Client: The target is a flavodoxin domain-containing protein from unclassified Euryarchaeota.

Target sequence: MKTLIVYDSKHGSTEKICNWIKEGIGDADICNVNNVSSLNYDLILVGSPIYFGKPLKSVISFLDDKRDELKNKRIIPFVVCIRNGKKYLSKLKKFIPNAEDGKIFRGRFLFHKLNKEECINFGRMMK

Starting minibinder: DFLKSLDVDIAKELLQAIKANEGDPEKIKSLIKELLESQGKDFDEAMKKISVDSFISNLEKVVKQ

The two are predicted to dock like this:
Amino acid sequence: MKTLIVYDSKHGSTEKICNWIKEGIGDADICNVNNVSSLNYDLILVGSPIYFGKPLKSVISFLDDKRDELKNKRIIPFVVCIRNGKKYLSKLKKFIPNAEDGKIFRGRFLFHKLNKEECINFGRMMK
Amino acid sequence: DFLKSLDVDIAKELLQAIKANEGDPEKIKSLIKELLESQGKDFDEAMKKISVDSFISNLEKVVKQ
């Protein structure tokens, strides 16, 4: 199985999560939305942080620009957010008509930490 | 005014943390930095345009709406 993890972020939390998901999968490519050269993969994970109540615009633009290429692909979305993850996952899924049920990861804020084990376990389930 | 788009529950959480640290301006600054970075903003750039007091006042307005 050939897996691509596509994301964008500004402060590295989503990038760390992607690396931990890859650690669980074992063999996956990680690519920022601005650097994607090929979508020839069996599984595509698409991730976005939630900034000021919205998925990151670069991720939305990628999904919109690649809509026709993505519509017949196996796609699993994920969001990184502090609160209301179901709402924001739903917002991201509007741009992915055939999305499978996705994943919500809690972002770092105040006393809340990123959960490395959760990310690795999610990756193991993708094998 | 980017705070107008901030999730109200996040704003409430930050305001509670700020109030719990009244009298500790360095801790309050650190809390604001954590919020800004959690939302993809650079602290130094954002705080060139707004004082800590104005930031807190705007945060209170978000919570009241």

Consultant: All structures and binding outcomes here are predictions from modelled complexes, not measurements.

Client: Which way does editing binder glutamate 34 to serine shift predicted affinity?

Consultant: Upward; affinity likely rises. The starting design has no reliable placement on the target, but this mutant settles in, with Ser34 on its second helix resting against target Leu110 and hydrogen bonding to that residue's backbone. A short hydroxyl side chain may fit where a longer, charged one cannot. This becomes the parent, the best design so far and the base for further edits.

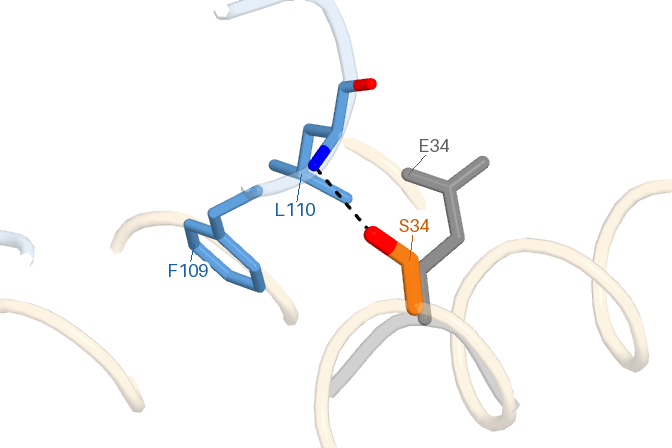
Glutamate 34 to serine, with the old side chain gray, the new one orange, and target Phe109 and Leu110 blue. Dashes in these pictures mark polar contacts in a single prediction; the description keeps to bonds found in a majority of the models.

Client: Could phenylalanine 2 to methionine, with glutamine 39 to lysine, cost the binder some modelled grip?

Consultant: Yes, the predicted grip loosens greatly. In the parent, loop residue Phe2 and second-helix Gln39 both lie against target Phe52, and Gln39 hydrogen bonds to its backbone. The mutant has no dependable pose, and either edit could be responsible.

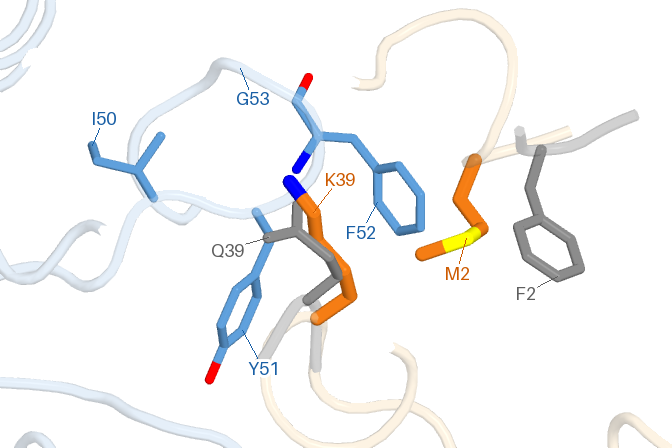
Phenylalanine 2 to methionine and glutamine 39 to lysine, overlaid on the parent's pose near target Tyr51, Phe52 and Gly53.

Client: Is isoleucine 10 to threonine, with glutamine 39 to glutamate, expected to outperform the parent?

Consultant: No, it is predicted to underperform badly, with no clear docking position. Ile10, on the binder's first helix, nestles against target Ile82, Arg83 and Phe109. Threonine brings polarity to that largely greasy patch, while glutamate puts a charge beside target Phe52. Either may hurt.

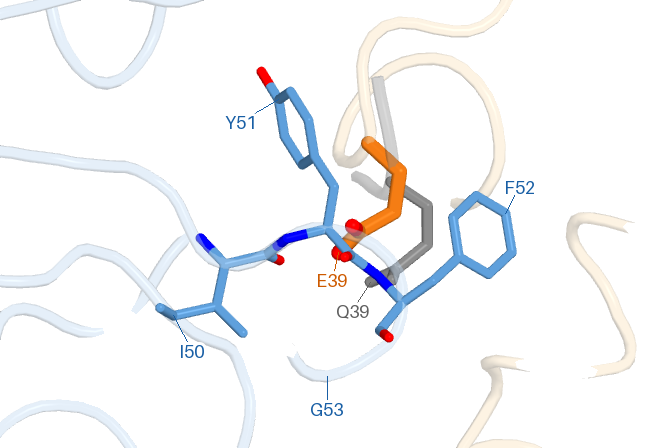
Glutamine 39 to glutamate, overlaid on the parent's pose near target Tyr51 and Phe52.

Client: Where does leucine 6 to threonine send predicted affinity?

Consultant: Downward; it likely drops steeply. Binder Leu6 leans on target Phe52 from a loop, and with threonine the binder finds no settled position. This lone edit suggests the aromatic ring needs a larger, more hydrophobic partner.

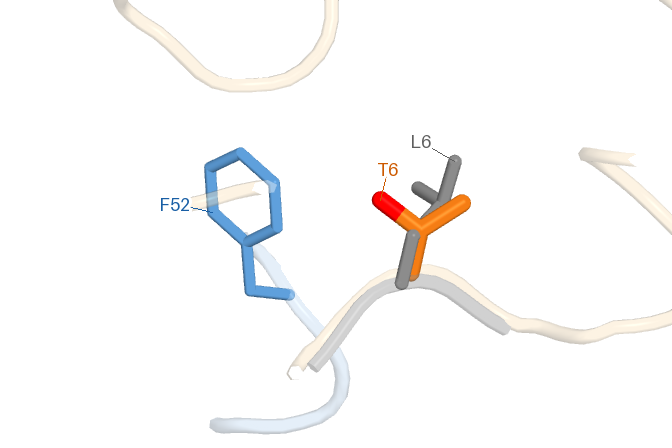
Leucine 6 to threonine, overlaid on the parent's pose beside target Phe52.

Client: Might leucine 31 to proline, with lysine 41 to arginine, loosen the modelled hold?

Consultant: Yes, the predicted hold is far weaker and the placement uncertain. Binder Leu31 meets target Leu110, while the binder's loop residue Lys41 touches target Phe52 and hydrogen bonds through its backbone to target His11. Proline could disrupt the second helix, though its effect cannot be separated from arginine's.

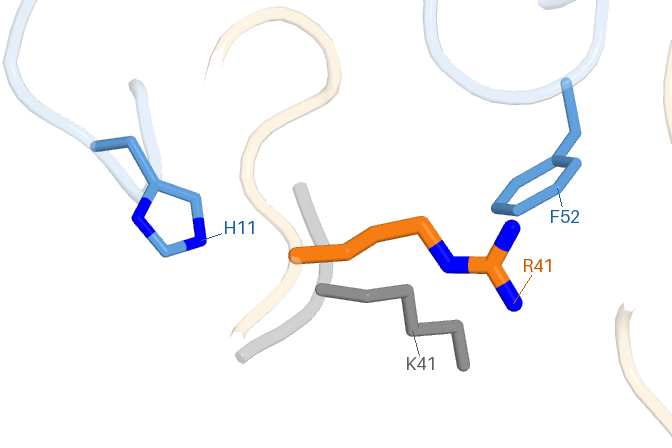
Lysine 41 to arginine, overlaid on the parent's pose near target His11 and Phe52.

Client: Does leucine 6 to glutamate beat the parent in the predictions?

Consultant: No, it falls far short, with no reliable pose. Glutamate offers target Phe52 a charge where leucine offered hydrocarbon. As with threonine, the likely lesson is to keep this contact nonpolar.

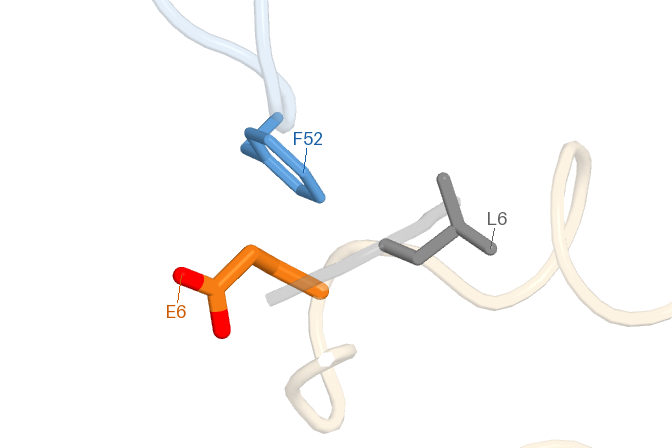
Leucine 6 to glutamate, superimposed on the parent's pose beside target Phe52.

Client: How should glutamate 13 to glutamine, with glutamine 39 to methionine, shift computed affinity?

Consultant: It is predicted to fall sharply, and the docking becomes uncertain. Glu13, on the binder's first helix, forms a salt bridge with target Arg83, hydrogen bonds to target His112 and lies across target Phe109 and Leu110. Glutamine removes its charge, and methionine cannot replace binder Gln39's hydrogen bond. Both losses may matter.

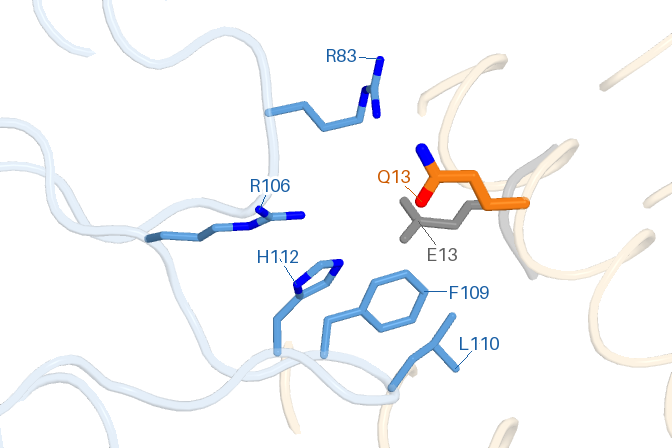
Glutamate 13 to glutamine, overlaid on the parent's pose near target Arg83, Phe109 and His112.

Client: Could glutamate 13 to arginine cost any predicted grip?

Consultant: Yes, the modelled grip loosens, and no convincing pose remains. A positive charge replaces the salt-bridge partner of target Arg83, so repulsion is a plausible cause.

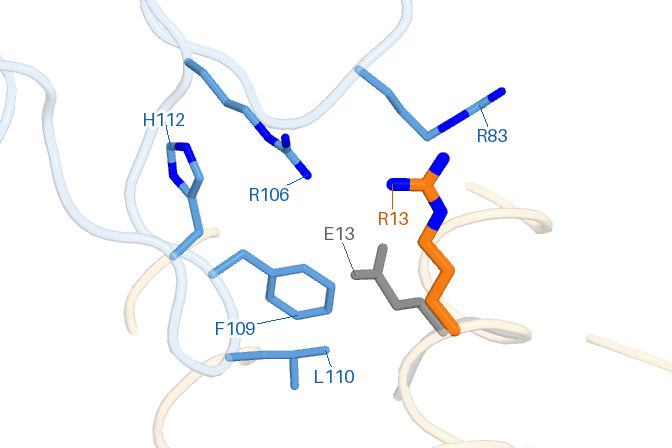
Glutamate 13 to arginine, with target Arg83, Arg106 and His112.

Client: Would serine 5 to histidine, with glycine 40 to alanine, outperform the parent?

Consultant: No, it is predicted to bind less well, without a settled placement. Both are binder loop positions: Ser5 rests on target Phe52, and Gly40 grazes target Lys10, His11 and Tyr51. Added bulk may be unwelcome at either.

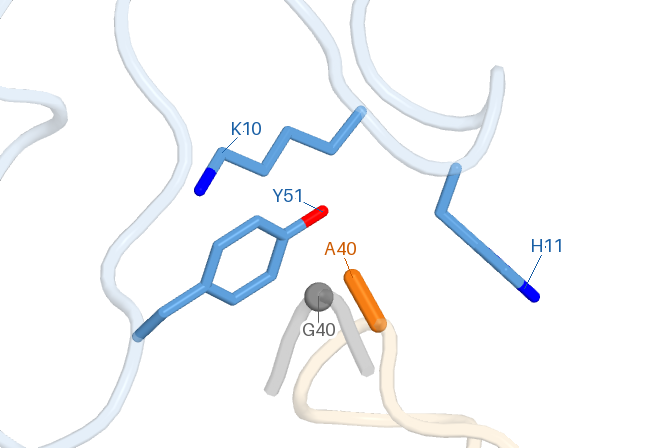
Glycine 40 to alanine, with target Lys10, His11 and Tyr51.

Client: Predict the affinity shift for isoleucine 10 to tryptophan with serine 38 to leucine.

Consultant: Strongly downward in the model, with no trustworthy pose. Binder Ile10 and second-helix Ser38 both contact target Phe109, so enlarging them together may overcrowd that surface.

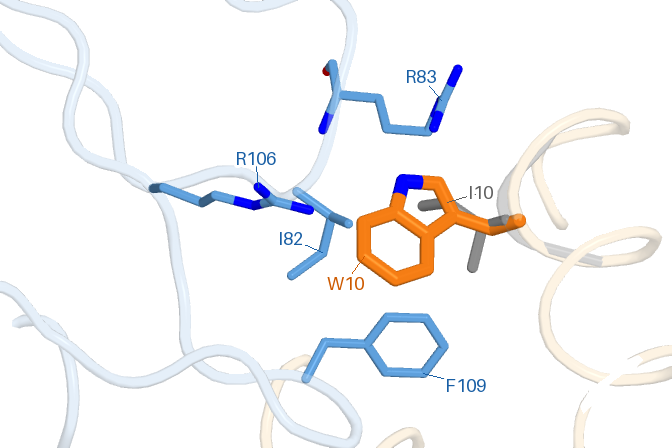
Isoleucine 10 to tryptophan, overlaid on the parent's pose near target Ile82, Arg83 and Phe109.

Client: Could serine 5 to glycine, with glutamate 37 to aspartate, weaken the modelled grip?

Consultant: No, the predicted grip tightens greatly. Binder position 5 trades its contact with target Phe52 for a backbone-to-backbone hydrogen bond with target Gly53, perhaps allowed by glycine's flexibility. On the second helix, Asp37 only brushes target His11, where Glu37 sat against it, and binder Phe2 leaves target Phe52. Neither edit can take sole credit, and both enter the new parent.

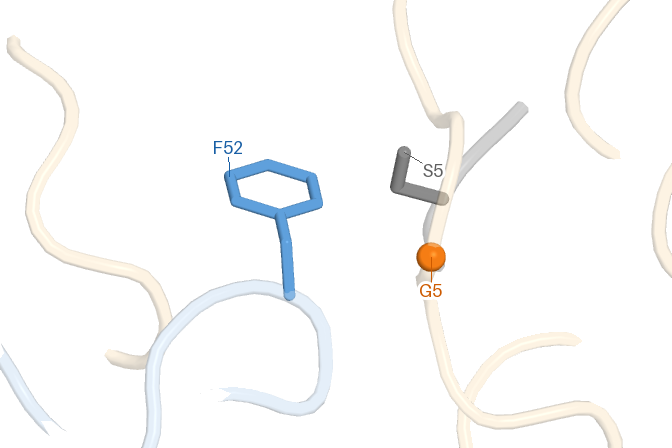
Serine 5 to glycine, beside target Phe52.

Client: Is isoleucine 10 to phenylalanine, with aspartate 37 to tyrosine, expected to beat that parent?

Consultant: No, predicted binding is far poorer and the pose unresolved. A ring at binder position 10 may crowd target Ile82, Arg83 and Phe109, though tyrosine also adds bulk near target His11.

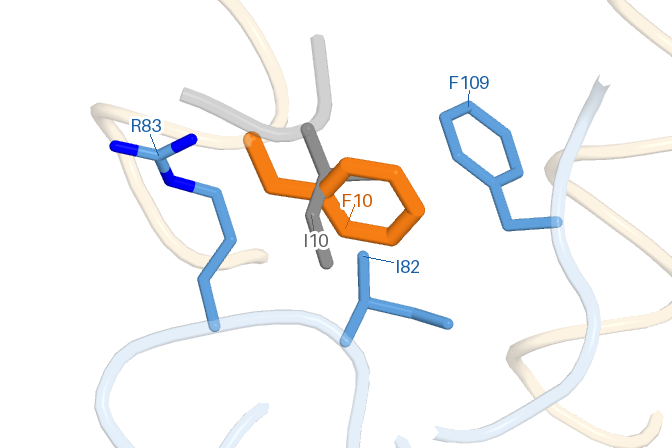
Isoleucine 10 to phenylalanine, with target Ile82, Arg83 and Phe109.

Client: Which way does alanine 17 to tyrosine move predicted affinity?

Consultant: Downward, likely by a lot. Ala17, on the binder's first helix, just skims target Leu110, whereas tyrosine reaches target Phe111. That new contact does not explain the loss.

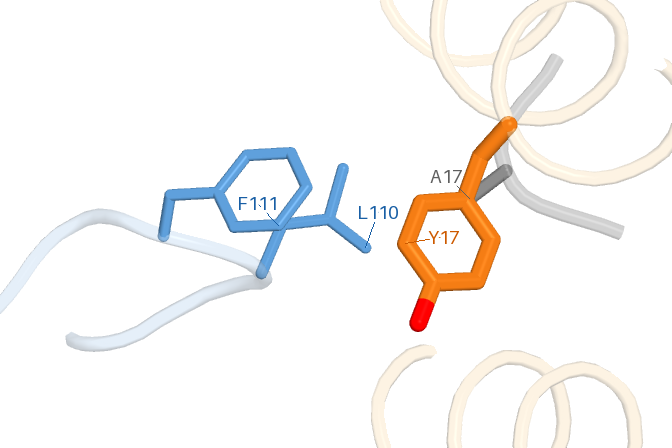
Alanine 17 to tyrosine, with target Leu110 and Phe111.

Client: Might glycine 5 to tyrosine, with glutamine 39 to tryptophan, cost some modelled hold?

Consultant: Yes, the predicted hold slackens severely, leaving no clear placement. In the parent these residues hydrogen bond to the target backbone at Gly53 and Phe52, respectively. Large rings may obstruct that close approach at either site.

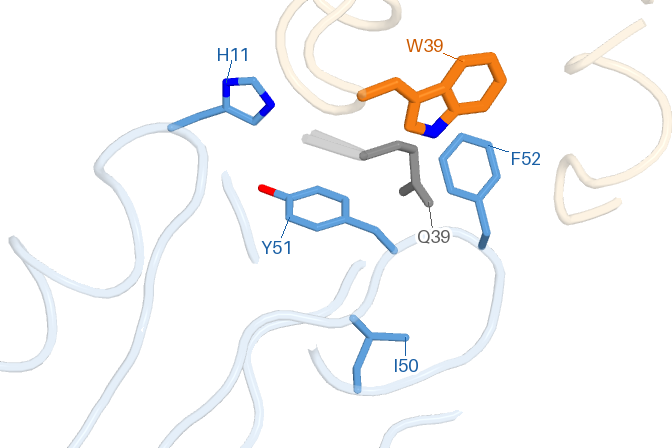
Glutamine 39 to tryptophan, with target His11, Tyr51 and Phe52.

Client: Does aspartate 7 to glutamate, with leucine 31 to histidine, outperform the parent?

Consultant: No, it is predicted to do far worse, with uncertain docking. Binder loop residue Asp7 hydrogen bonds to target Asn84, and binder Leu31 now only lightly meets target Leu110. The longer acid may misalign the bond, or histidine may suit its nonpolar neighbor poorly.

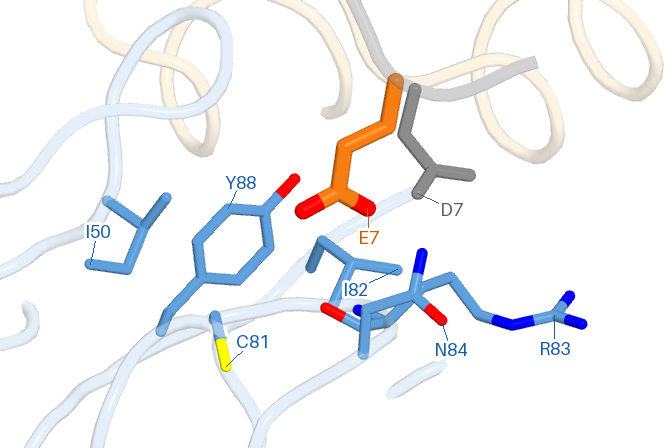
Aspartate 7 to glutamate, overlaid on the parent's pose near target Asn84 and Tyr88.

Client: Where does isoleucine 10 to valine, with glutamate 22 to lysine, take predicted affinity?

Consultant: Upward; it likely rises. Binder Val10 keeps the contacts with target Ile82, Arg83 and Phe109, while loop position 22 has no lasting target contact before or after. Binder Asp7 now lies against target Tyr88, and binder Asp9 gains a hydrogen bond to target Asn84. Valine may let the helix sit closer, but the charge reversal could also contribute. Both edits join the parent.

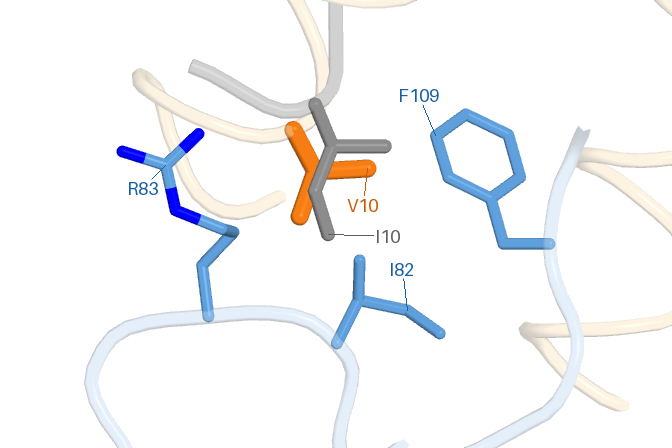
Isoleucine 10 to valine, with target Ile82, Arg83 and Phe109.

Client: Could leucine 6 to valine loosen the computed grip?

Consultant: Yes, the predicted grip weakens. Valine still touches target Phe52, but binder Asp9 loses its bond to target Asn84, and binder Ser38 parts from target Ile82. The shorter side chain may shift how the binder sits, so being nonpolar seems insufficient here.

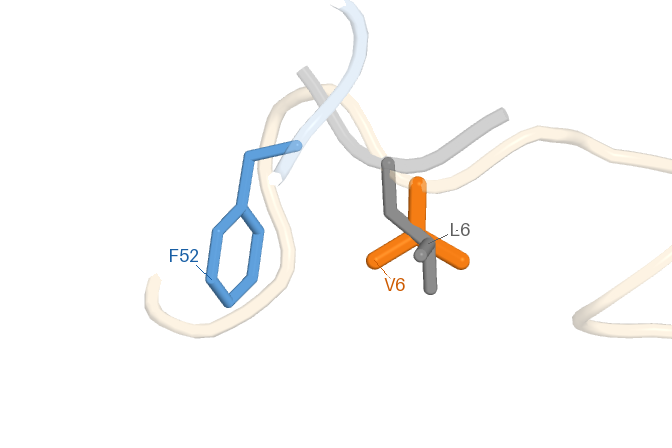
Leucine 6 to valine, beside target Phe52.

Client: Is leucine 3 to glutamine expected to surpass the parent?

Consultant: No, its predicted binding is much worse. Binder loop residue Leu3 only grazes target Phe52; glutamine makes no persistent contact, and binder Phe2 returns to that ring. These small changes do not explain so large a drop.

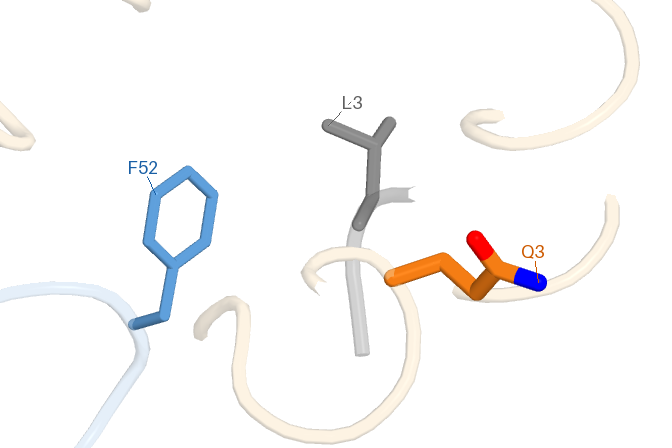
Leucine 3 to glutamine, beside target Phe52.

Client: Which design is best overall?

Consultant: The one combining serine 5 to glycine, isoleucine 10 to valine, glutamate 22 to lysine, glutamate 34 to serine and glutamate 37 to aspartate. It is predicted to bind far better than the start, with a confidently modelled interface.

Final sequence: DFLKGLDVDVAKELLQAIKANKGDPEKIKSLIKSLLDSQGKDFDEAMKKISVDSFISNLEKVVKQ

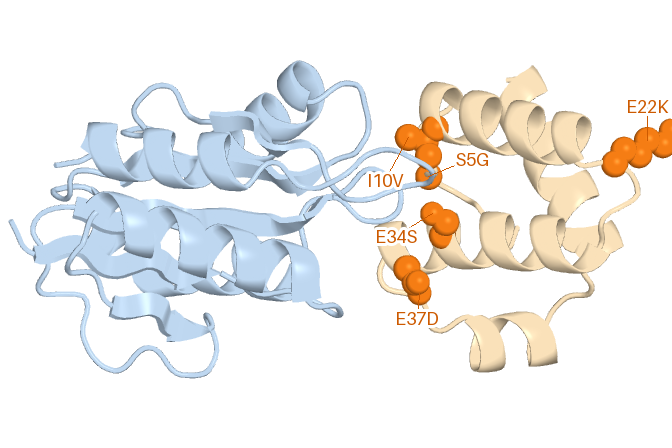
The final complex, with the target pale blue, the binder pale orange and side chains that differ from the start as orange spheres.

Client: What does this target want from a binder?

Consultant: The predictions favor closely sized nonpolar side chains on two patches. Binder Leu6 covers target Phe52, while binder Val10, Leu31 and Leu35 cover the surface formed by target Ile82, Phe109 and Leu110.

Around these, they favor binder acids: Glu13 for target Arg83 and His112, Asp7 for target Asn84 and Tyr88, and Asp9 for Asn84 too. They also favor hydrogen bonds to the target's backbone from the binder's small Gly5 and Ser34 and its amide-bearing Gln39, although of those three only Ser34 is tested alone.

In the binder, they disfavor polar or shorter replacements for Leu6, arginine at 13, tyrosine at 17 and glutamine at 3. Aromatic rings at 5, 10 and 39 and proline at 31 also look unfavorable, but that evidence comes only from paired edits.